The target is a DUF3173 domain-containing protein from Lactobacillaceae: MKKEFVNYKDLRQLGFGDNQARRIIRLAKKKLVEKGYAFYNGKRVGLVPAKAVAEVIGVPFKEDDNF

The starting binder is an antibody Fv: VH: EVQLVQSGAEVKKPGASVKVSCKASGYTFTSYHMHWVRQAPGQGLEWIGGIIPLFGLTYYRRKFQGRVTMTADTSTSTVYMELSSLRSEDTAVYYCARQWHDLERKLIYLDYWGQGTLVTVSS VL: DVQVTQSPSSLSASVGDRVTITCRSSQSLSESLYVNSLSWYLHKPGKAPQLLIYDVSKRASGVPDRFSGSGSGTDFTLTISSLQPEDFATYYCLQYRVTSFTFGQGTKVEIK

Predicted complex (target, then binder):
């Protein structure tokens, strides 16, 4: 099934370093807050939409790809 | 028209550093990523790493980790690549290349390239 | 790191010949959360590389229709249906995988 949400551990499995993965998650959350999704301003929110990550790192998201 | 214009050739001694620039024009600089690729004499193309100028987010090939630093100056639409602790095998032509991508169409490739910068490392 | 191997490393051909170059990736593209892609580039000495094919099989703007790409999984092919004098160059495949690019070692196409 399609994985619509990711955390920093998912990004590490894709080859990102730990600090880089965490920074990507923070940037994705900041972008979502800027779009009006205030939920992502929470300190404990570690899952973000995979599409928001794709927008940060410029990597096309697989359609209908399941985890 | 998209143009990537690189700084001029450099001659360096082993152990030194070099900083190559790539000035972009003809497009929205922060909407695209920039990559660096090199070709040593008699060798193929080798990807070094890339930068996302909007965020200053970098990703480097493992082989170059610790020796390469990429930066972007959004006010001048310029990307820099600095390679330190130079060795003779770092002699190469260095290219910047723009990443084009379309997240909706799932497309990604290097569409525009700079003219190349020869870096010569010799004793 | 992903390994990308081209075959052959070089070849000699005449104008009008059909030329086939293959590219094999060491890692399956199907295990990634994000799209992996393969593109082909032409490189002549003293000039910047030039995009020929993107997304496995799509020709870049201005690229003649004698160039075609195909393949899936780990195996990909560039075909030049009728070689022209300007096609003598080195050809590279490039695999994109999650913020990383890996070039094949190149295939030099020389005049016979």

The site combines a helical face of the target, including Gln20, Arg23, Ile24 and Leu27, with a second helix that runs into a loop from Gly58 to Lys62. Target Leu14 and Phe16 add hydrophobic surface nearby. Residues are numbered sequentially along each chain, not by an antibody scheme. All structures and binding outcomes here are computed, not measured.

## Candidate 1

Q: Heavy Leu57 rests against target Arg23 and Ile24, and light Tyr96 against target Val59. Is heavy L57W + light Y96I predicted to bind more strongly?

A: No, predicted binding is far weaker. The variant has no reliable pose, so contacts cannot explain why.

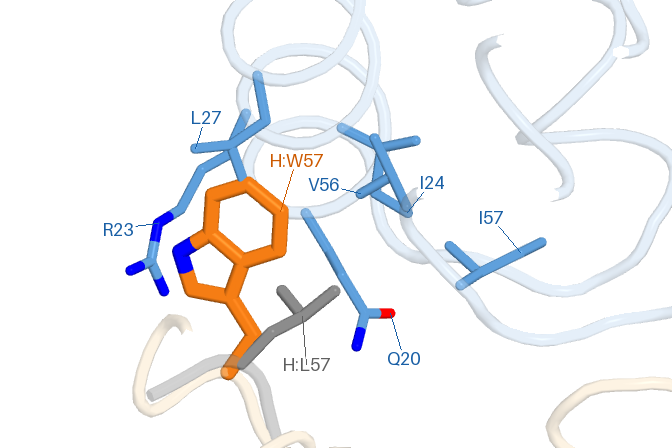
Heavy L57W is overlaid on the parent's pose near target Arg23 and Ile24, with the old side chain gray, the new one orange and the target blue. Only one of the repeated predictions is pictured each time, with dashes for its possible hydrogen bonds; the text counts only contacts that most of the models share.

## Candidate 2

Q: Heavy Tyr59 grazes target Gln20, and heavy Asp102 grazes target Pro60. Should heavy Y59V + D102E go into the affinity-maturation round?

A: No; the pair is predicted to undermine binding. The pose is uncertain, and neither mutation can be singled out.

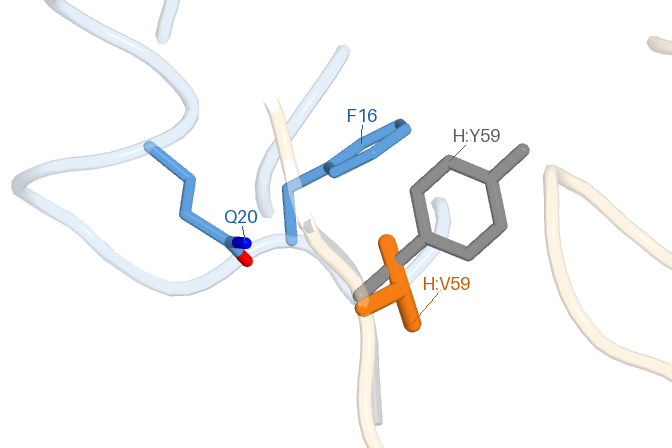
Heavy Y59V is shown with target Phe16 and Gln20.

## Candidate 3

Q: Heavy Thr58 and light Ser32 make backbone hydrogen bonds to target Gln20 and Lys62, respectively. Is heavy T58N + light S32W beneficial, detrimental or neutral?

A: Detrimental, by prediction, with no dependable structure to interpret. The starting design remains the parent sequence.

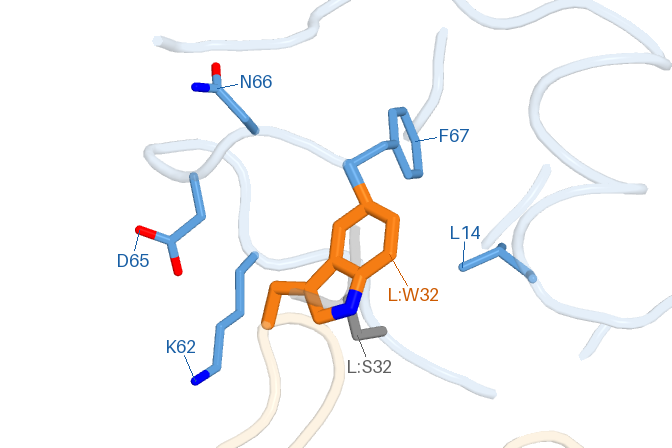
Light S32W is shown with target Leu14, Lys62 and Phe67.

## Candidate 4

Q: Heavy His33, in CDR-H1, lies against target Gly58. Is heavy H33N predicted to bind more strongly?

A: Yes, predicted binding improves. Asn33 hydrogen-bonds to the backbone of target Ile57, and heavy His101 gains a bond to that of target Gly58. A small amide probably suits the exposed backbone at this helix end better than a ring. H33N joins the parent sequence.

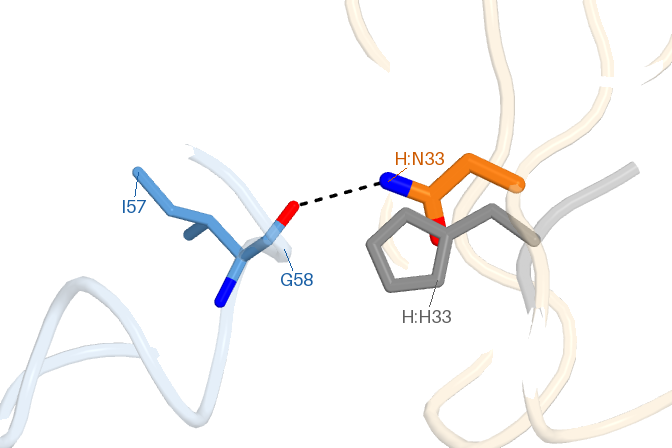
Heavy H33N is shown with target Ile57 and Gly58.

## Candidate 5

Q: In CDR-H2, heavy Phe55 touches target Leu27 and Val56 while its backbone bonds to Arg23. Heavy Leu57 meets target Gln20, Arg23 and Ile24. Should heavy F55Y + L57I go forward?

A: Yes; the pair is predicted to boost binding, and both join the parent sequence. Tyr55 keeps the old contacts, while heavy Ile57 trades target Arg23 for Phe16, and light Val98 picks up target Leu14. The branched isoleucine may fit this hydrophobic patch better, though neither mutation is tested alone.

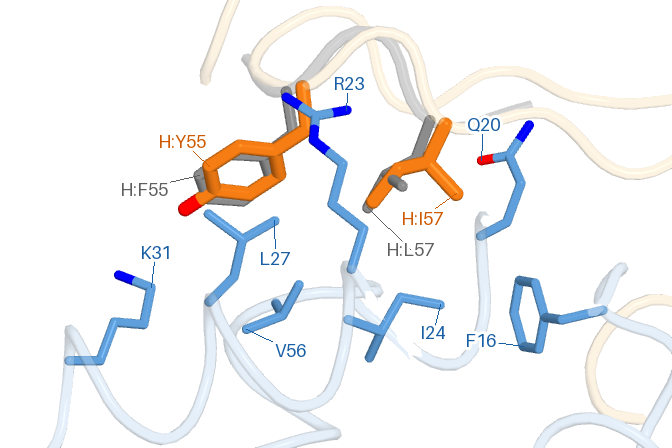
Heavy F55Y + L57I is shown with target Phe16, Arg23, Ile24 and Leu27.

## Candidate 6

Q: Light Ser32, in CDR-L1, now only brushes target Lys62. Which label fits light S32G: beneficial, detrimental or neutral?

A: Detrimental, as computed. Gly32 makes a backbone hydrogen bond to target Lys62, but CDR-H2 loses contacts with target Gln20 and Phe16. Those distant losses may outweigh the local gain.

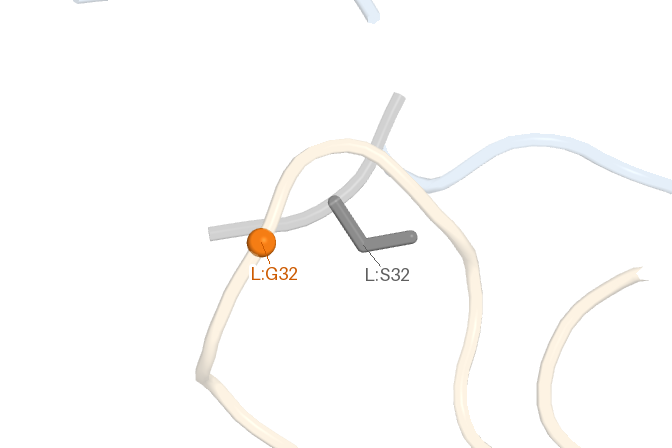
Light S32G is shown with no target residue close enough to draw.

## Candidate 7

Q: Light Ser32 brushes target Lys62, and light Tyr96 now has no consistent target contact. Is light S32G + Y96I predicted to bind more strongly?

A: Yes, modelled binding is stronger, and both enter the parent sequence. The backbones of light Gly32 and Glu31 bond to target Lys62, while Ile96 makes no lasting contact. Since S32G alone fares worse, Y96I appears to make the difference here, perhaps indirectly through loop packing. That casts suspicion on heavy L57W in candidate 1, although the parent differs.

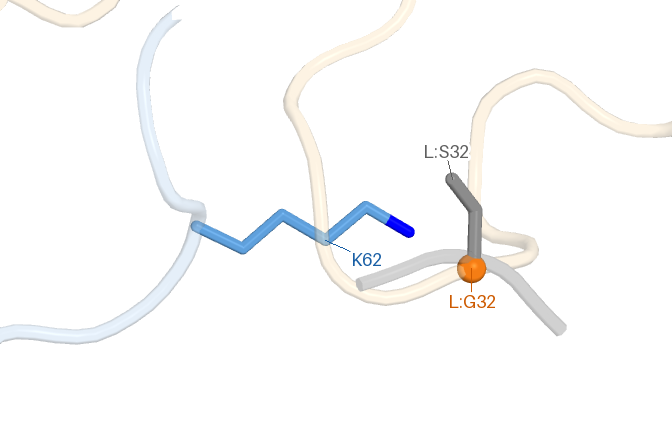
Light S32G is shown with target Lys62.

## Candidate 8

Q: Light Tyr34 nestles among target Leu14, Ala50, Val53, Ala54, Val59 and Phe61, hydrogen-bonding to the Ala50 backbone. Should light Y34R go into the maturation round?

A: No; it is expected to weaken binding. Arg34 merely skims target Lys62 and Asn66, and light residues 30 to 32 lose their backbone bonds to Lys62. The hydrophobic pocket probably accommodates a charge poorly and is left vacant.

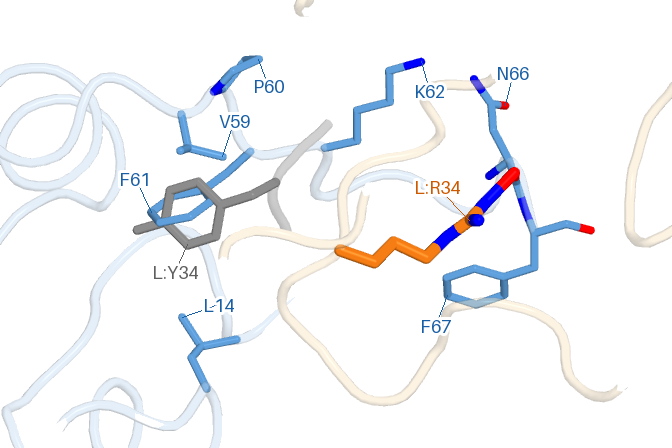
Light Y34R is shown with target Phe61, Lys62 and Asn66.

## Candidate 9

Q: Heavy Asn33 bonds to the backbone of target Ile57, and light Tyr34 fills the pocket. Is heavy N33V + light Y34I beneficial, detrimental or neutral?

A: Strongly detrimental, by prediction. Val33 has no polar side chain to keep the bond. Ile34 retains target Leu14, Val59 and Phe61 but misses Ala50, Val53 and Ala54. Both mutations plausibly loosen the hold on the same helix.

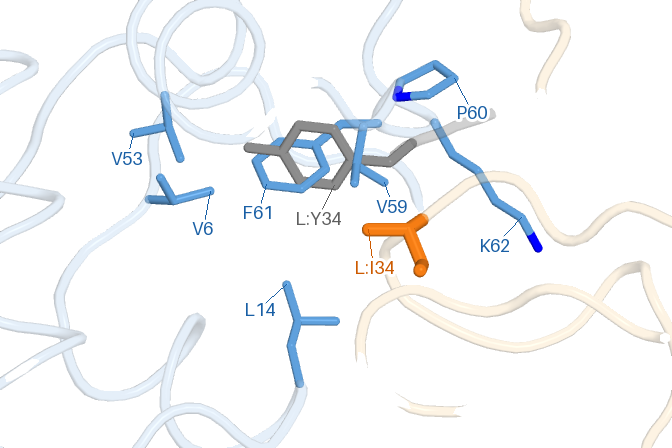
Light Y34I is shown with target Leu14, Val59 and Phe61.

## Candidate 10

Q: Heavy His101 touches target Gly58 and bonds to its backbone, while the light Gly32 backbone bonds to target Lys62. Is heavy H101S + light G32W predicted to bind more strongly?

A: No, computed binding is weaker. Ser101 keeps the hydrogen bond but not the packing, and light residues 31 and 32 lose their bonds to target Lys62. Tryptophan may distort CDR-L1, which would fit candidate 3, but neither candidate isolates it.

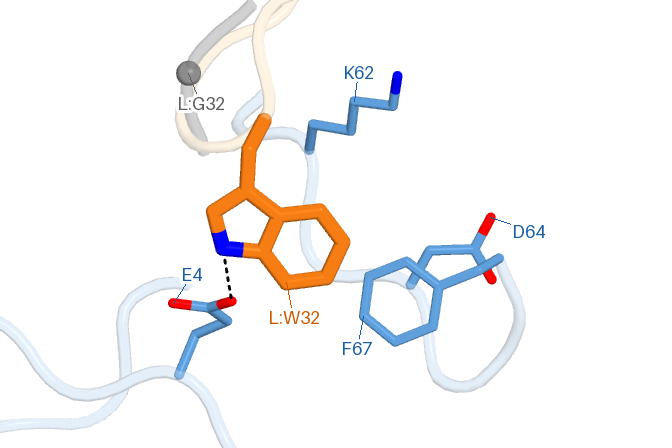
Light G32W is shown with target Lys62, Asp64 and Phe67.

## Candidate 11

Q: Heavy Leu103 lies across target Glu55, Gly58 and Pro60, and light Tyr34 occupies the pocket. Should heavy L103F + light Y34K go forward?

A: No; predicted binding falls sharply. Phe103 adds contact with target Ala54, but Lys34 leaves the pocket and only grazes target Lys62, Asp64 and Asp65. Light residues 30 to 32 again lose their bonds to Lys62. The resemblance to Y34R suggests that the charge contributes.

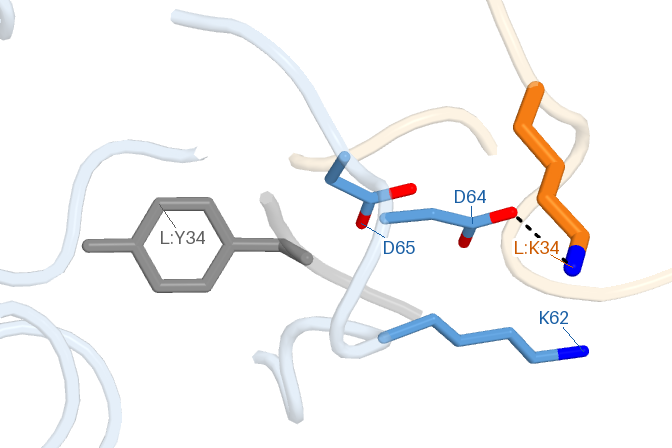
Light Y34K is shown near target Lys62, Asp64 and Asp65, with the parent overlaid on the new pose.

## Candidate 12

Q: Heavy Leu107 hardly reaches target Pro60, while light Tyr34 spans the pocket to target Ala50. Which label fits heavy L107V + light Y34I: beneficial, detrimental or neutral?

A: Detrimental, as modelled. Val107 stays peripheral, and Ile34 again reaches only target Leu14, Val59 and Phe61, probably because it is too short. The drop is smaller than in candidate 9, hinting that heavy N33V carries its own cost there.

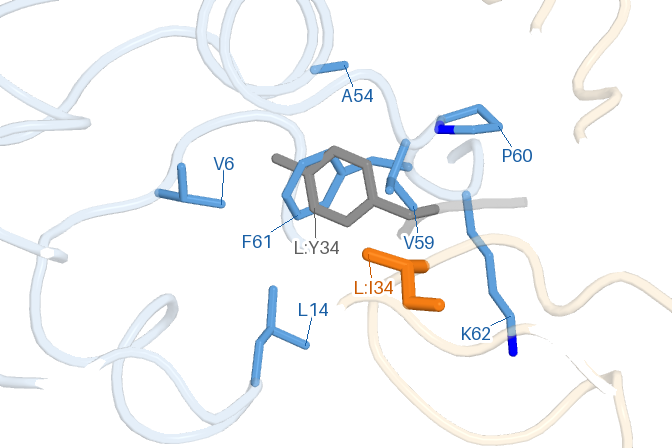
Light Y34I is shown with target Leu14, Ala54, Val59 and Phe61.

## Candidate 13

Q: Light Val35 touches target Pro60 and Lys62, pairing backbone to backbone with Pro60. Is light V35W predicted to bind more strongly?

A: No, it is predicted to bind more weakly. Trp35 contacts target Pro60, Phe61 and Lys62, but the backbone pairing disappears, as does the bond from light Glu31 to Lys62. The large ring probably pushes the loops out of alignment.

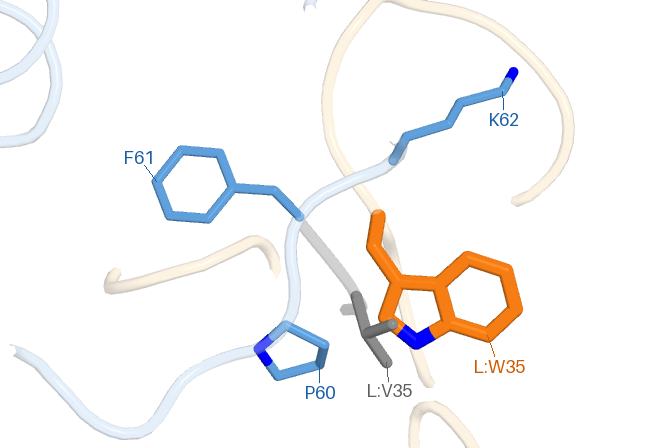
Light V35W is shown with target Pro60, Phe61 and Lys62.

## Candidate 14

Q: Heavy Gln99 bonds to the backbone of target Gly58, and light Tyr34, within its pocket, to that of target Ala50. Should heavy Q99S + light Y34M go into the maturation round?

A: No; the pair is predicted to undermine binding severely. Ser99 loses steady contact, and Met34 touches only target Val59 and Phe61. Serine seems too short, and methionine lacks tyrosine's ring and hydroxyl, though their shares of the loss are unknown.

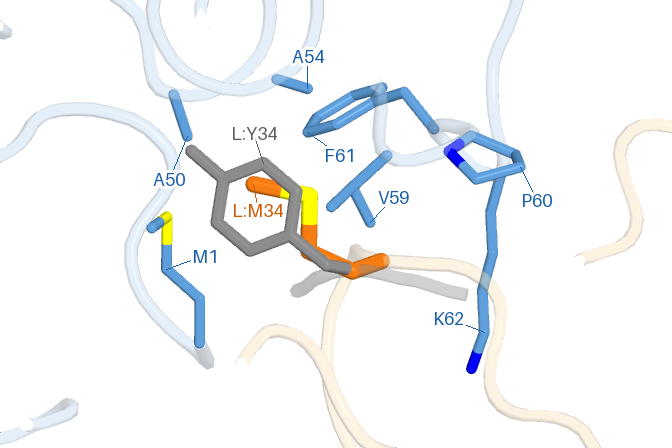
Light Y34M is shown with target Ala50, Val59 and Phe61.

## Candidate 15

Q: Heavy Tyr55 leans on target Leu27 and Val56, with a backbone bond to Arg23. Is heavy Y55L beneficial, detrimental or neutral?

A: Neutral, by prediction, so the parent sequence keeps tyrosine. Leu55 preserves the bond and the Leu27 contact, exchanging target Val56 for Ile24. This surface apparently accepts either aromatic or aliphatic side chains.

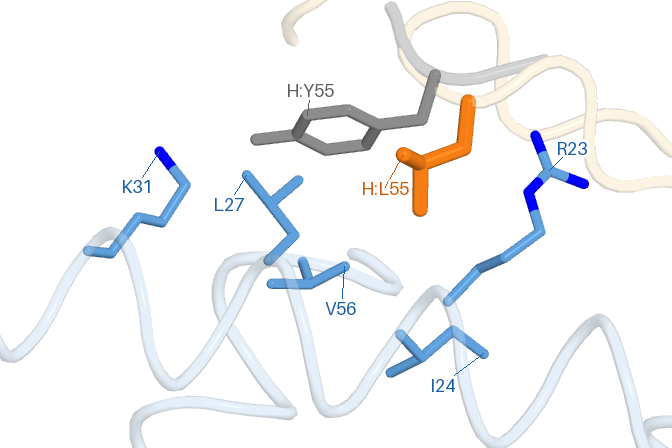
Heavy Y55L is shown with target Arg23, Ile24, Leu27 and Val56.

## Candidate 16

Q: The light Ser30 backbone bonds to target Lys62, and light Val98 touches target Leu14 and Phe16. Is light S30Q + V98M predicted to bind more strongly?

A: No, modelled binding is weaker. Gln30 keeps the bond, while Met98 retains target Leu14 but leaves Phe16 for Ile57 and Val59. Losing Phe16 may matter, but the contacts do not settle the cause.

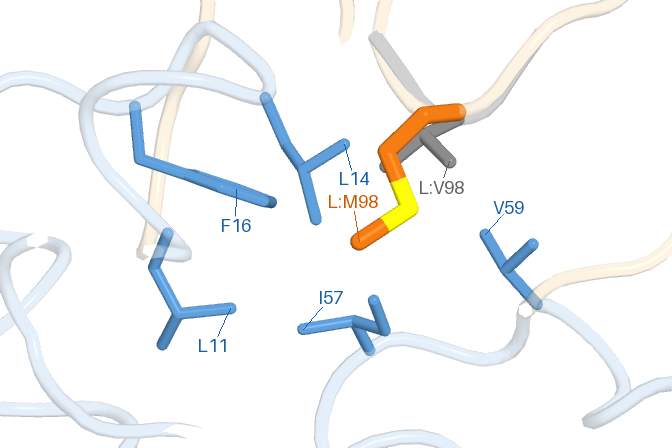
Light V98M is shown with target Leu14, Phe16, Ile57 and Val59.

## The resulting design

The best design carries heavy H33N + F55Y + L57I and light S32G + Y96I, and is predicted to bind far better than the start, with a confidently modelled interface.

Its sequence is: VH: EVQLVQSGAEVKKPGASVKVSCKASGYTFTSYNMHWVRQAPGQGLEWIGGIIPLYGITYYRRKFQGRVTMTADTSTSTVYMELSSLRSEDTAVYYCARQWHDLERKLIYLDYWGQGTLVTVSS VL: DVQVTQSPSSLSASVGDRVTITCRSSQSLSEGLYVNSLSWYLHKPGKAPQLLIYDVSKRASGVPDRFSGSGSGTDFTLTISSLQPEDFATYYCLQIRVTSFTFGQGTKVEIK

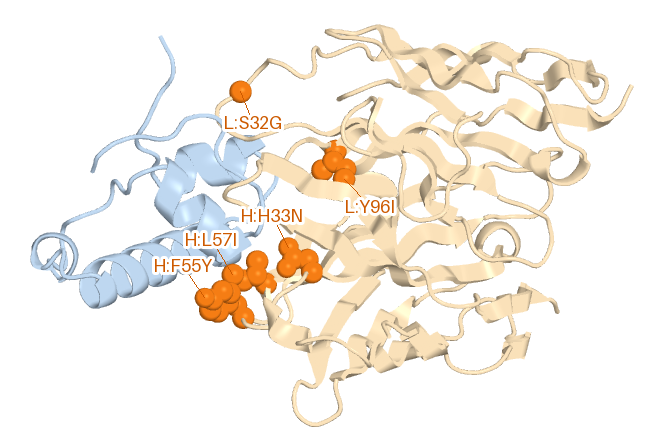
The whole complex shows the target in pale blue and the binder in pale orange, with side chains that differ from the start as orange spheres.

## What this target wants

The predictions favor tyrosine at light 34, where a ring fills the hydrophobic pocket and a hydroxyl can reach the backbone of target Ala50. Every candidate replacing it fares worse, although only arginine is tested alone.

They also favor polar side chains that meet the target's backbone: heavy Asn33 at target Ile57, and heavy Gln99 and His101 at target Gly58. Along target Pro60 to Lys62, CDR-L1 uses its own backbone, with compact residues at light 32 and 35. Light Gly32 is favored only alongside light Ile96.

Hydrophobic contacts complete the interface. Heavy 55 accepts tyrosine or leucine, while the best design has modest, branched side chains at heavy 57 and light 98. The predictions argue against charged or smaller residues at light 34 and tryptophan at light 35. More tentatively, because the evidence comes from paired mutations, they disfavor tryptophan at light 32 or heavy 57 and giving up the hydrogen bonds at heavy 33 and 99.